Reading a minibinder interface on a DUF4145 protein

The target is a DUF4145 domain-containing protein from the Terrabacteria group, and the sequence used here may be just one domain of it. Its site is mostly helical, with a hydrophobic patch flanked by an arginine-rich stretch and by several acidic side chains.

Target: MDRIEVRTILEASDHQAEWLPVRGLGRRFVDVPHPICDAASEAYACYSIRSYRAAILLARSVIEAVAKDKGLTSGTLSSKIDHLAEVAELPGLLVETAHEIRHLGNEMALGDFVADVTEEECDDVLAFMSSLLQYIYQMPAHLTRYREAREARRANGRDGR

Starting binder: MKLTEEKKDKLEDIKDMFNFLMFGDDPELEIDFDPDEGVDEFEKKIKKSIKYFEDNPPKKLKEKIKAKMAKKFLKAVEKILNS

Here is the predicted structure of the unmutated complex.
Amino acid sequence: MDRIEVRTILEASDHQAEWLPVRGLGRRFVDVPHPICDAASEAYACYSIRSYRAAILLARSVIEAVAKDKGLTSGTLSSKIDHLAEVAELPGLLVETAHEIRHLGNEMALGDFVADVTEEECDDVLAFMSSLLQYIYQMPAHLTRYREAREARRANGRDGR
Amino acid sequence: MKLTEEKKDKLEDIKDMFNFLMFGDDPELEIDFDPDEGVDEFEKKIKKSIKYFEDNPPKKLKEKIKAKMAKKFLKAVEKILNS
Repeated sequence: MDRIEVRTILEASDHQAEWLPVRGLGRRFVDVPHPICDAASEAYACYSIRSYRAAILLARSVIEAVAKDKGLTSGTLSSKIDHLAEVAELPGLLVETAHEIRHLGNEMALGDFVADVTEEECDDVLAFMSSLLQYIYQMPAHLTRYREAREARRANGRDGR
Repeated sequence: MKLTEEKKDKLEDIKDMFNFLMFGDDPELEIDFDPDEGVDEFEKKIKKSIKYFEDNPPKKLKEKIKAKMAKKFLKAVEKILNS
């Protein structure tokens, strides 16, 4: 059987193609620096194929890389998260949210590698990671673009329109 | 109700953050309002979100964050309106 026939057989069984969409289940993290964005997307891709330990290790690496990107290179993960809210100069509402995420994250096993990781534990770690990226990078960028659009509208109004 | 330009800017910032956090995956659900015409619809939608989470206490981290943020957004809106 040559490769063409094998390929045709695989395509003919596409009614089980739900595992084909798994390749694209990594999430896009717009406005996040590329190395961090790529690792975060890969963490979700690992989660989608039930590679929970790999997903958690990637999520941990993402959080450390965010801290490094913001100049925080020493200390515990908990202290790095706390300083991230301060260094990123987040609006007060976002700062309160970052502290709540840190508190909730401390309730999770973000420490050393665990031998038996459940889907729910992995989902919680990835939710924490994605929320952190959202508030550190994505929300401020989105708000900046919104403010710029508002100022552009205001400038047009001042021109006597 | 007539709002100062500063209050309008703050309300629009809160609207953008609320829409991004709550409805970023489904922009059809995003709130659109003009601060000059009123914030009643925005405030009502925040209150609906709070009521939903009171009736359905979240277990997942993302839903816990949304529940806490909804309360904070409401307080921020009310603070601006009451000066």

Every structure and every effect on binding described here is predicted by computation, and none has been measured. The 83-residue binder meets the target mainly through its helices 1 and 3. All edits are to the binder, and each mutant is made from, and compared with, the best design so far, called the incumbent.

D13E lengthens a helix 1 aspartate that rests against the target's Leu143 and forms salt bridges with Arg147 and Arg150. The predicted effect on binding is unfavorable, and the edit is dropped. Glutamate keeps the salt bridges and reaches the target's Tyr146, but the binder's Glu12 loses its contact with that ring. With the charge unchanged, the extra length may be crowding a neighbor.

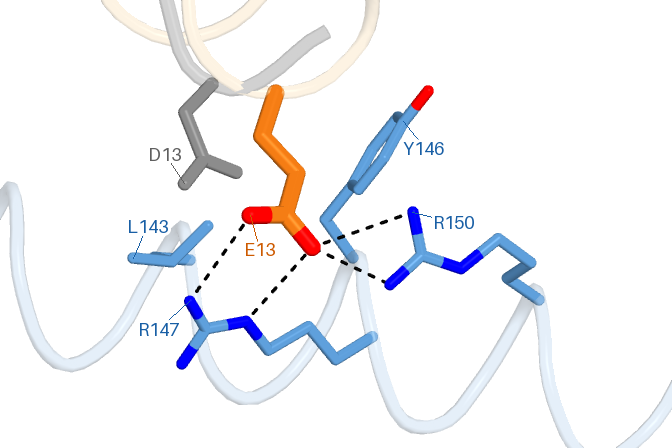
D13E beside the target's Leu143, Tyr146, Arg147 and Arg150, with the old side chain gray, the new one orange and target residues blue. The close-ups each come from a single predicted structure, whose polar contacts are dashed; a bond that most other predictions lack is treated as absent in the text.

M17Q puts an amide in place of a helix 1 methionine lying against the target's Leu94, Met139 and Leu143. In the model it appears to have no real effect on binding, so the incumbent stays. Glutamine keeps only the Met139 contact, which suggests that the leucine contacts are dispensable.

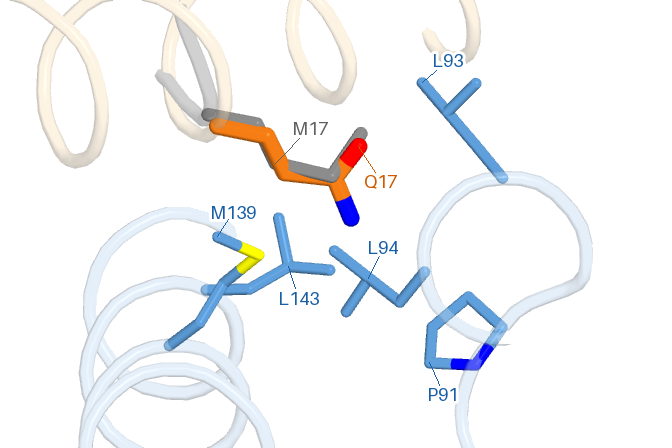
M17Q with the target's Leu93, Leu94, Met139 and Leu143.

K68R swaps a helix 3 lysine that pairs with the target's Glu100. Following the edit, the complex is predicted to be about equally stable, and lysine stays. Arginine makes no lasting contact, so this salt bridge probably contributes little.

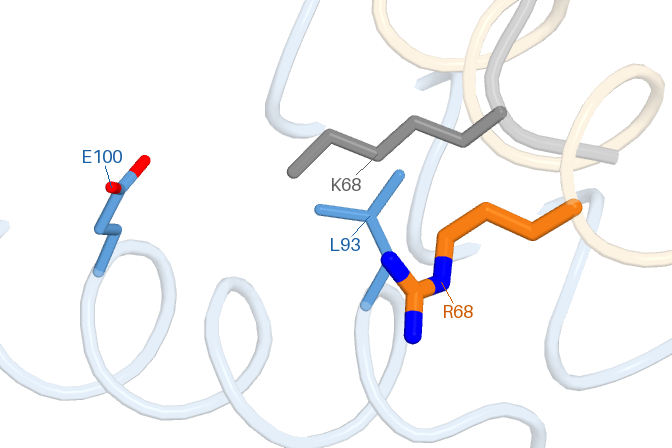
K68R near the target's Leu93 and Glu100.

L61F and K64I change helix 3, where Leu61 touches the target's Leu104, Met108 and Phe128, and Lys64 touches Leu104. The computed call is neutral, and neither is kept. Phe61 adds the target's Ile101 and Ala127, while Ile64 stays on Leu104. The extra packing may be offset elsewhere, since the binder's Asp9 loses a backbone hydrogen bond to the target's Arg150.

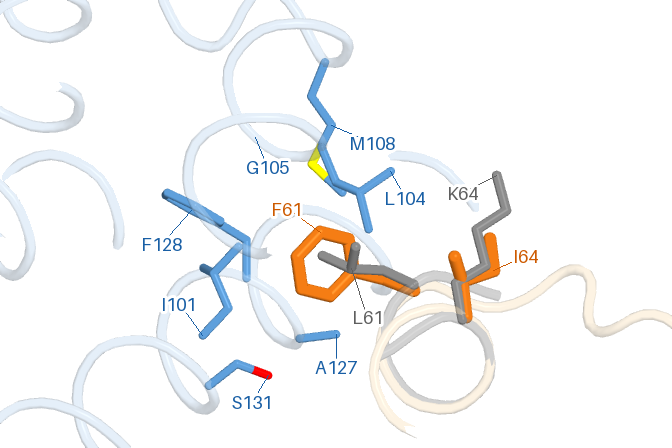
L61F and K64I with the target's Ile101, Leu104, Met108, Ala127 and Phe128.

D9Q and F20Y alter both ends of the contact strip on helix 1. Asp9 forms salt bridges with the target's Arg150 and Arg154, while Phe20 sits among Gln134, Gln138, Met139 and His142. The pair appears to impair predicted binding severely and is discarded. The binder shifts, Gln9 only grazes the arginines, and Tyr20 loses the target's Gln138. Either the missing charge or the added hydroxyl could be responsible.

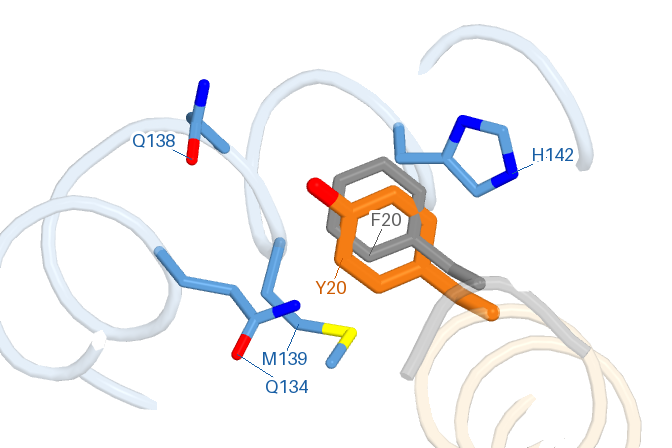
F20Y among the target's Gln134, Gln138, Met139 and His142.

D13N neutralizes the partner of the target's Arg147 and Arg150, and K62D reverses the charge of a helix 3 lysine that touches the target's Ala127 near its Arg27. With both, the modelled complex is far less stable, and the incumbent stands. The binder moves, Asn13 keeps only a hydrogen bond to Arg150, and Asp62 hardly reaches Ala127. Lost salt bridges plausibly outweigh any relief of repulsion from Arg27, though the edits cannot be separated.

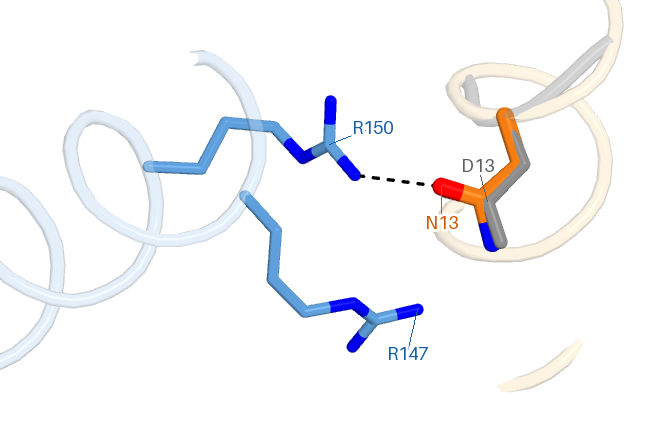
D13N with the target's Arg147 and Arg150, the old binder superimposed on the new pose.

D9Y replaces the aspartate paired with the target's Arg150 and Arg154, and L61R replaces the leucine on its Leu104, Met108 and Phe128. The predicted verdict is strongly unfavorable, and both are dropped. In a shifted pose, Tyr9 merely leans on Arg150, and Arg61 pairs with the target's Asp124. That new salt bridge apparently cannot repay the lost charge pairing and hydrophobic packing.

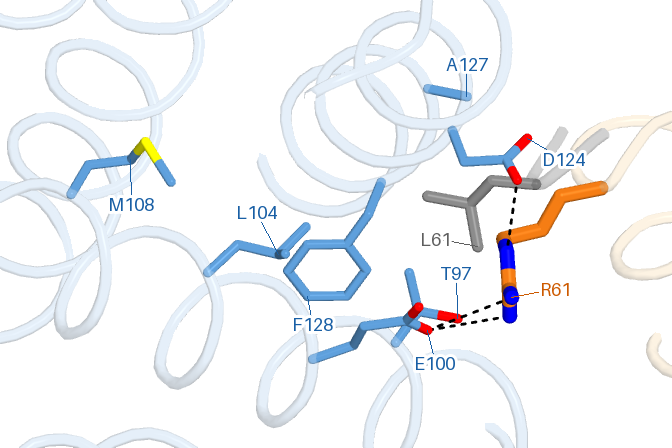
L61R with the target's Leu104, Met108, Asp124 and Phe128.

L21D introduces an acid where helix 1 meets the target's Tyr135 and Met139, and K62R enlarges the lysine on its Ala127. Together they appear to weaken predicted binding greatly and are not kept. The model finds no reliable placement for the binder, so contacts offer no explanation. Burying a carboxylate against hydrophobic residues is a likely cost, although Arg62 may contribute.

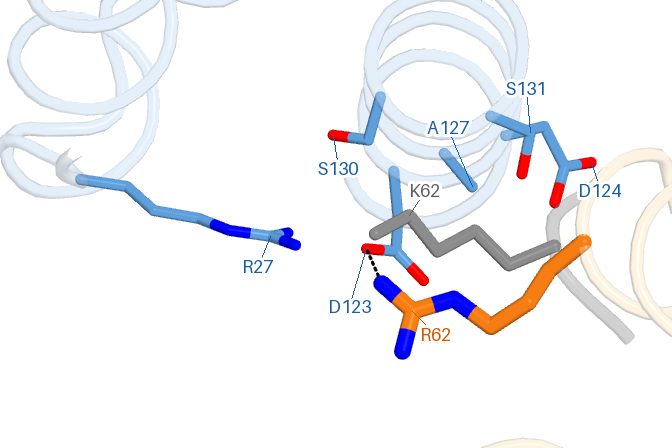
K62R near the target's Arg27, Asp124, Ala127 and Ser131.

D16F replaces a helix 1 aspartate that hydrogen-bonds to the target's His142 and touches Tyr146, while K68R again changes the partner of its Glu100. Following these edits, computed stability is about the same, and the incumbent remains. Phe16 spreads over the target's Met139, His142, Leu143 and Tyr146, and Arg68 this time holds Glu100. Broader packing may simply compensate for the lost hydrogen bond.

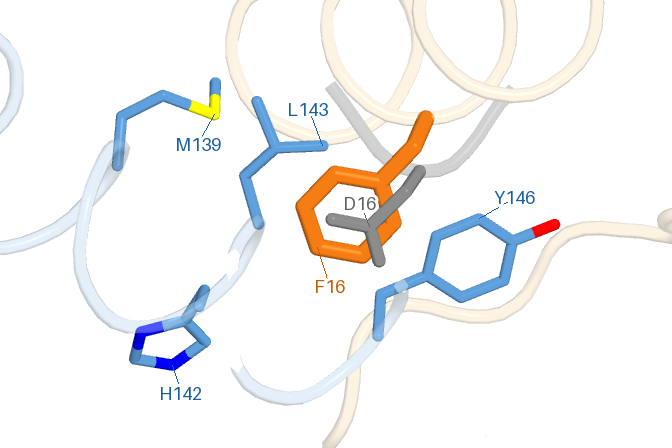
D16F against the target's Met139, His142, Leu143 and Tyr146.

M17H and L21V change residues that together cover the target's Leu94, Tyr135, Met139 and Leu143. The predicted call is unfavorable, so both are dropped. His17 turns toward the target's Leu93 and Leu94 and hydrogen-bonds to Thr97, while Val21 scarcely reaches Met139. Since glutamine is tolerated at 17, the shorter residue at 21 is a reasonable suspect, though unproven.

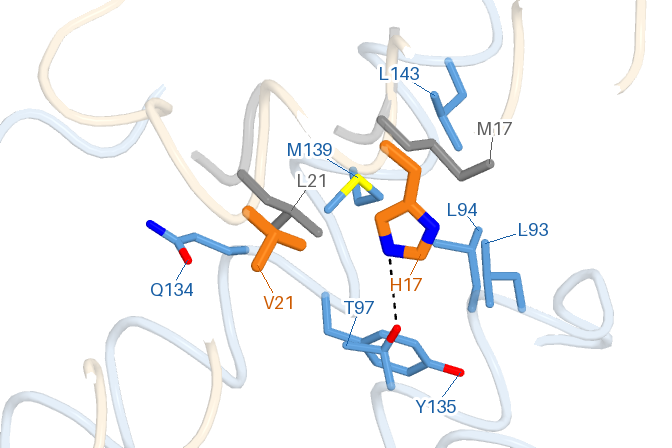
M17H and L21V with the target's Leu93, Leu94, Thr97, Tyr135 and Met139.

D9G removes the side chain paired with the target's Arg150 and Arg154, and K62F puts a ring in place of the lysine on its Ala127. In the model they appear to impair binding severely and are discarded. No trustworthy pose emerges. Glycine gives up the charge and tends to destabilize helices, but its share of the loss is unknown.

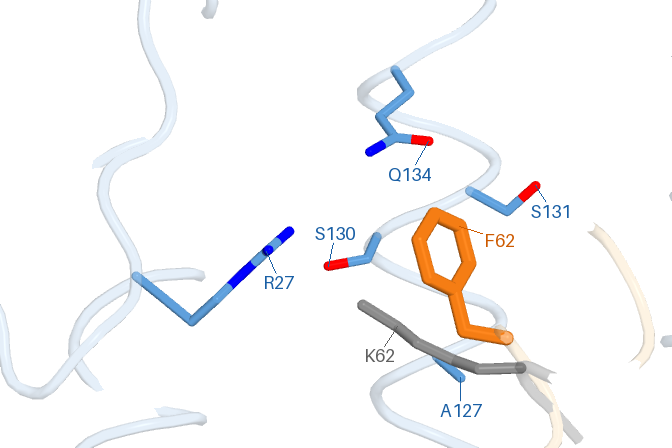
K62F near the target's Arg27, Ala127, Ser131 and Gln134.

D16N neutralizes the aspartate on the target's His142 and Tyr146, and F20H changes the ring among its Gln134, Gln138, Met139 and His142. The resulting complex is predicted to be less stable, and the incumbent stays. Asn16 preserves the old contacts, while His20 gains hydrogen bonding to Gln134 but loses Gln138. A smaller, more polar ring may fill this spot less well.

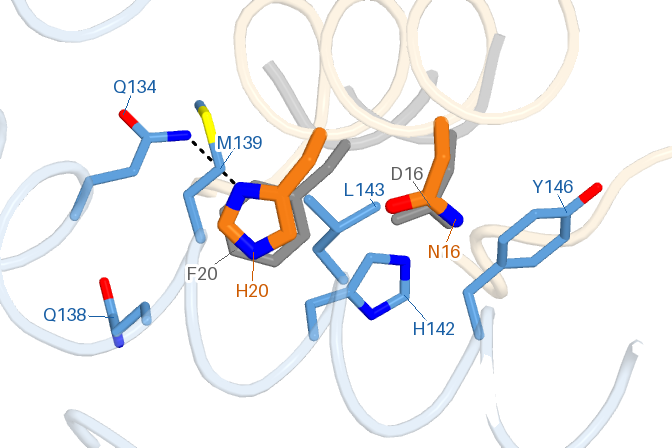
F20H and D16N with the target's Gln134, Gln138, Met139, His142 and Tyr146.

F20Q replaces the same ring with an amide, and K62I replaces the lysine on the target's Ala127. The computed effect on binding is strongly unfavorable, and neither is kept. The binder's position is too uncertain for its contacts to be read. Lost aromatic packing would fit the other changes at 20, but every edit at 62 also accompanies a large loss.

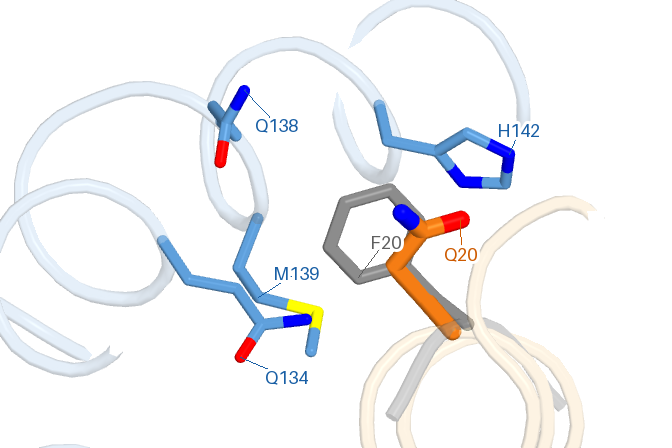
F20Q laid onto the earlier design's pose, with the target's Gln134, Gln138, Met139 and His142.

L21F enlarges the leucine on the target's Tyr135 and Met139. It appears to improve predicted binding, and this mutant becomes the incumbent. Phe21 keeps both contacts and adds the target's Gln134. Helix 3 also repacks, bringing the binder's Ile65 onto the target's Ser131 and the binder's Met69 onto Tyr135. A larger hydrophobic side chain probably fills this space better, consistent with the poorer mutants carrying valine or aspartate here.

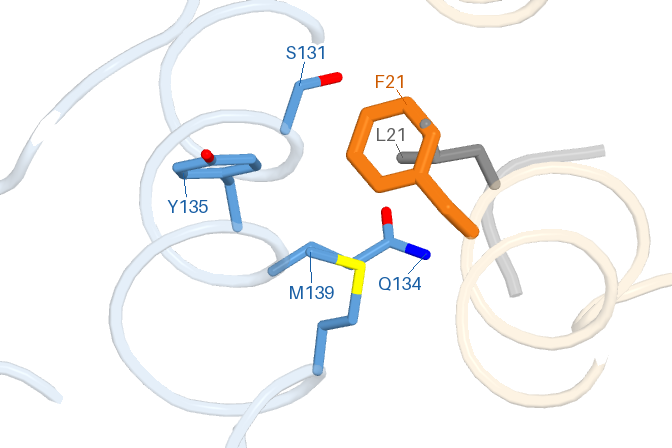
L21F with the target's Ser131, Gln134, Tyr135 and Met139.

E12Y and D16Q replace two helix 1 acids. In the new incumbent, Glu12 hydrogen-bonds to the target's Tyr146, and Asp16 hydrogen-bonds to His142 while touching Leu143 and Tyr146. Following the pair, the modelled complex is more stable, and both are carried forward. Tyr12 lies against the target's Tyr146 and Arg161, and Gln16 keeps the His142 bond. The binder's loop residues Asp34 and Asp36 gain salt bridges to Arg161, although its Asp9 loses the one to Arg150. Engaging Arg161 may explain the gain, but neither edit can be credited alone.

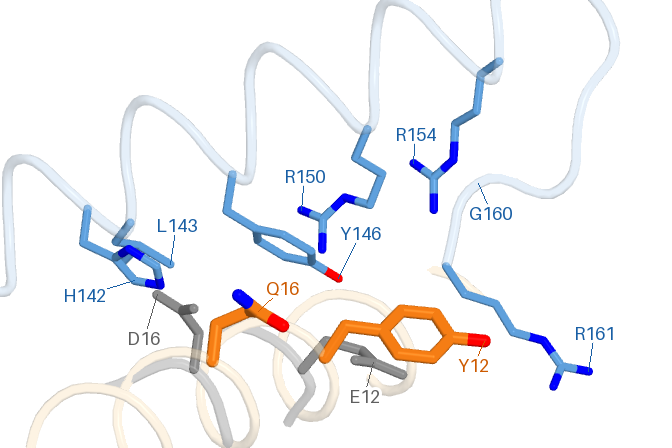
E12Y and D16Q with the target's His142, Tyr146, Arg150 and Arg161.

Y12S and Q16F replace the tyrosine on the target's Tyr146 and Arg161 and the glutamine bonded to its His142. The predicted call is unfavorable, and the incumbent stands. In a shifted pose, Ser12 hydrogen-bonds to the target's Tyr146 and Arg150, Phe16 covers His142, Leu143 and Tyr146, and the loop's salt bridges to Arg161 disappear. Phenylalanine at 16 is tolerated in an earlier mutant, so the loss of Tyr12 is the likelier cause, though the backgrounds differ.

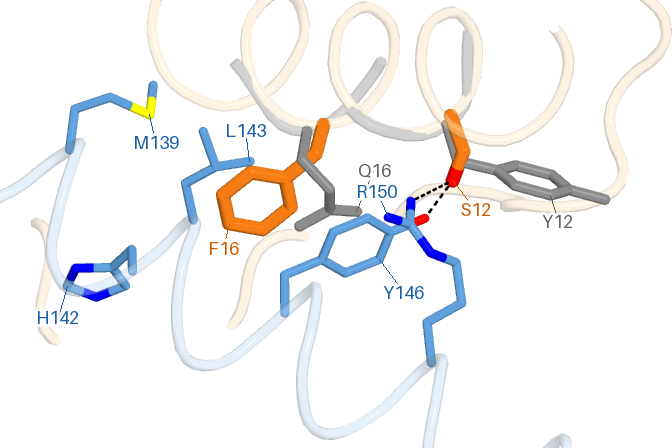
Y12S and Q16F with the target's His142, Leu143, Tyr146 and Arg150, the old binder superimposed on the new pose.

The best design overall carries L21F, E12Y and D16Q. It is predicted to bind far better than the starting binder, and its interface is modelled with confidence.

Final binder: MKLTEEKKDKLYDIKQMFNFFMFGDDPELEIDFDPDEGVDEFEKKIKKSIKYFEDNPPKKLKEKIKAKMAKKFLKAVEKILNS

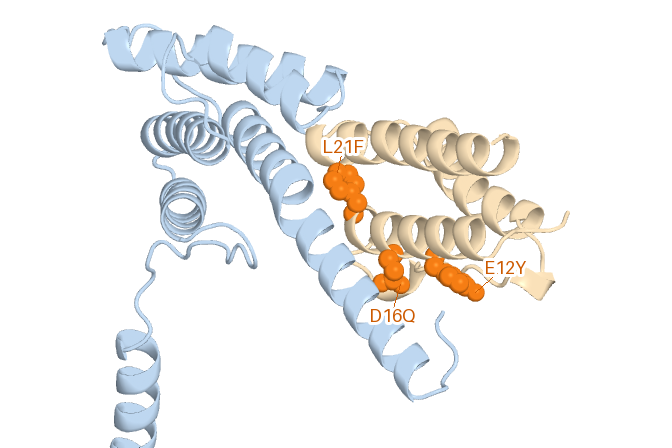
The whole final complex, with the target pale blue, the binder pale orange and the side chains that differ from the start as orange spheres.

For this target, the predictions favor a binder whose helix 1 combines acids with aromatic rings. Aspartates at 9 and 13 face the target's Arg147, Arg150 and Arg154, and phenylalanines at 20 and 21 cover its Gln134 and Met139. Tyr12 and Gln16 are favored as a pair along the target's Tyr146 and His142, with the binder's loop acids meeting Arg161. On helix 3, a hydrophobic residue at 61 suits the target's Phe128, while positions 17, 64 and 68 tolerate some change.

The predictions argue against lengthening Asp13. Less firmly, because these edits come in pairs, they argue against removing the charge at 9 or 13, making 20 more polar, putting a small or charged residue at 21, charging 61, or replacing Lys62.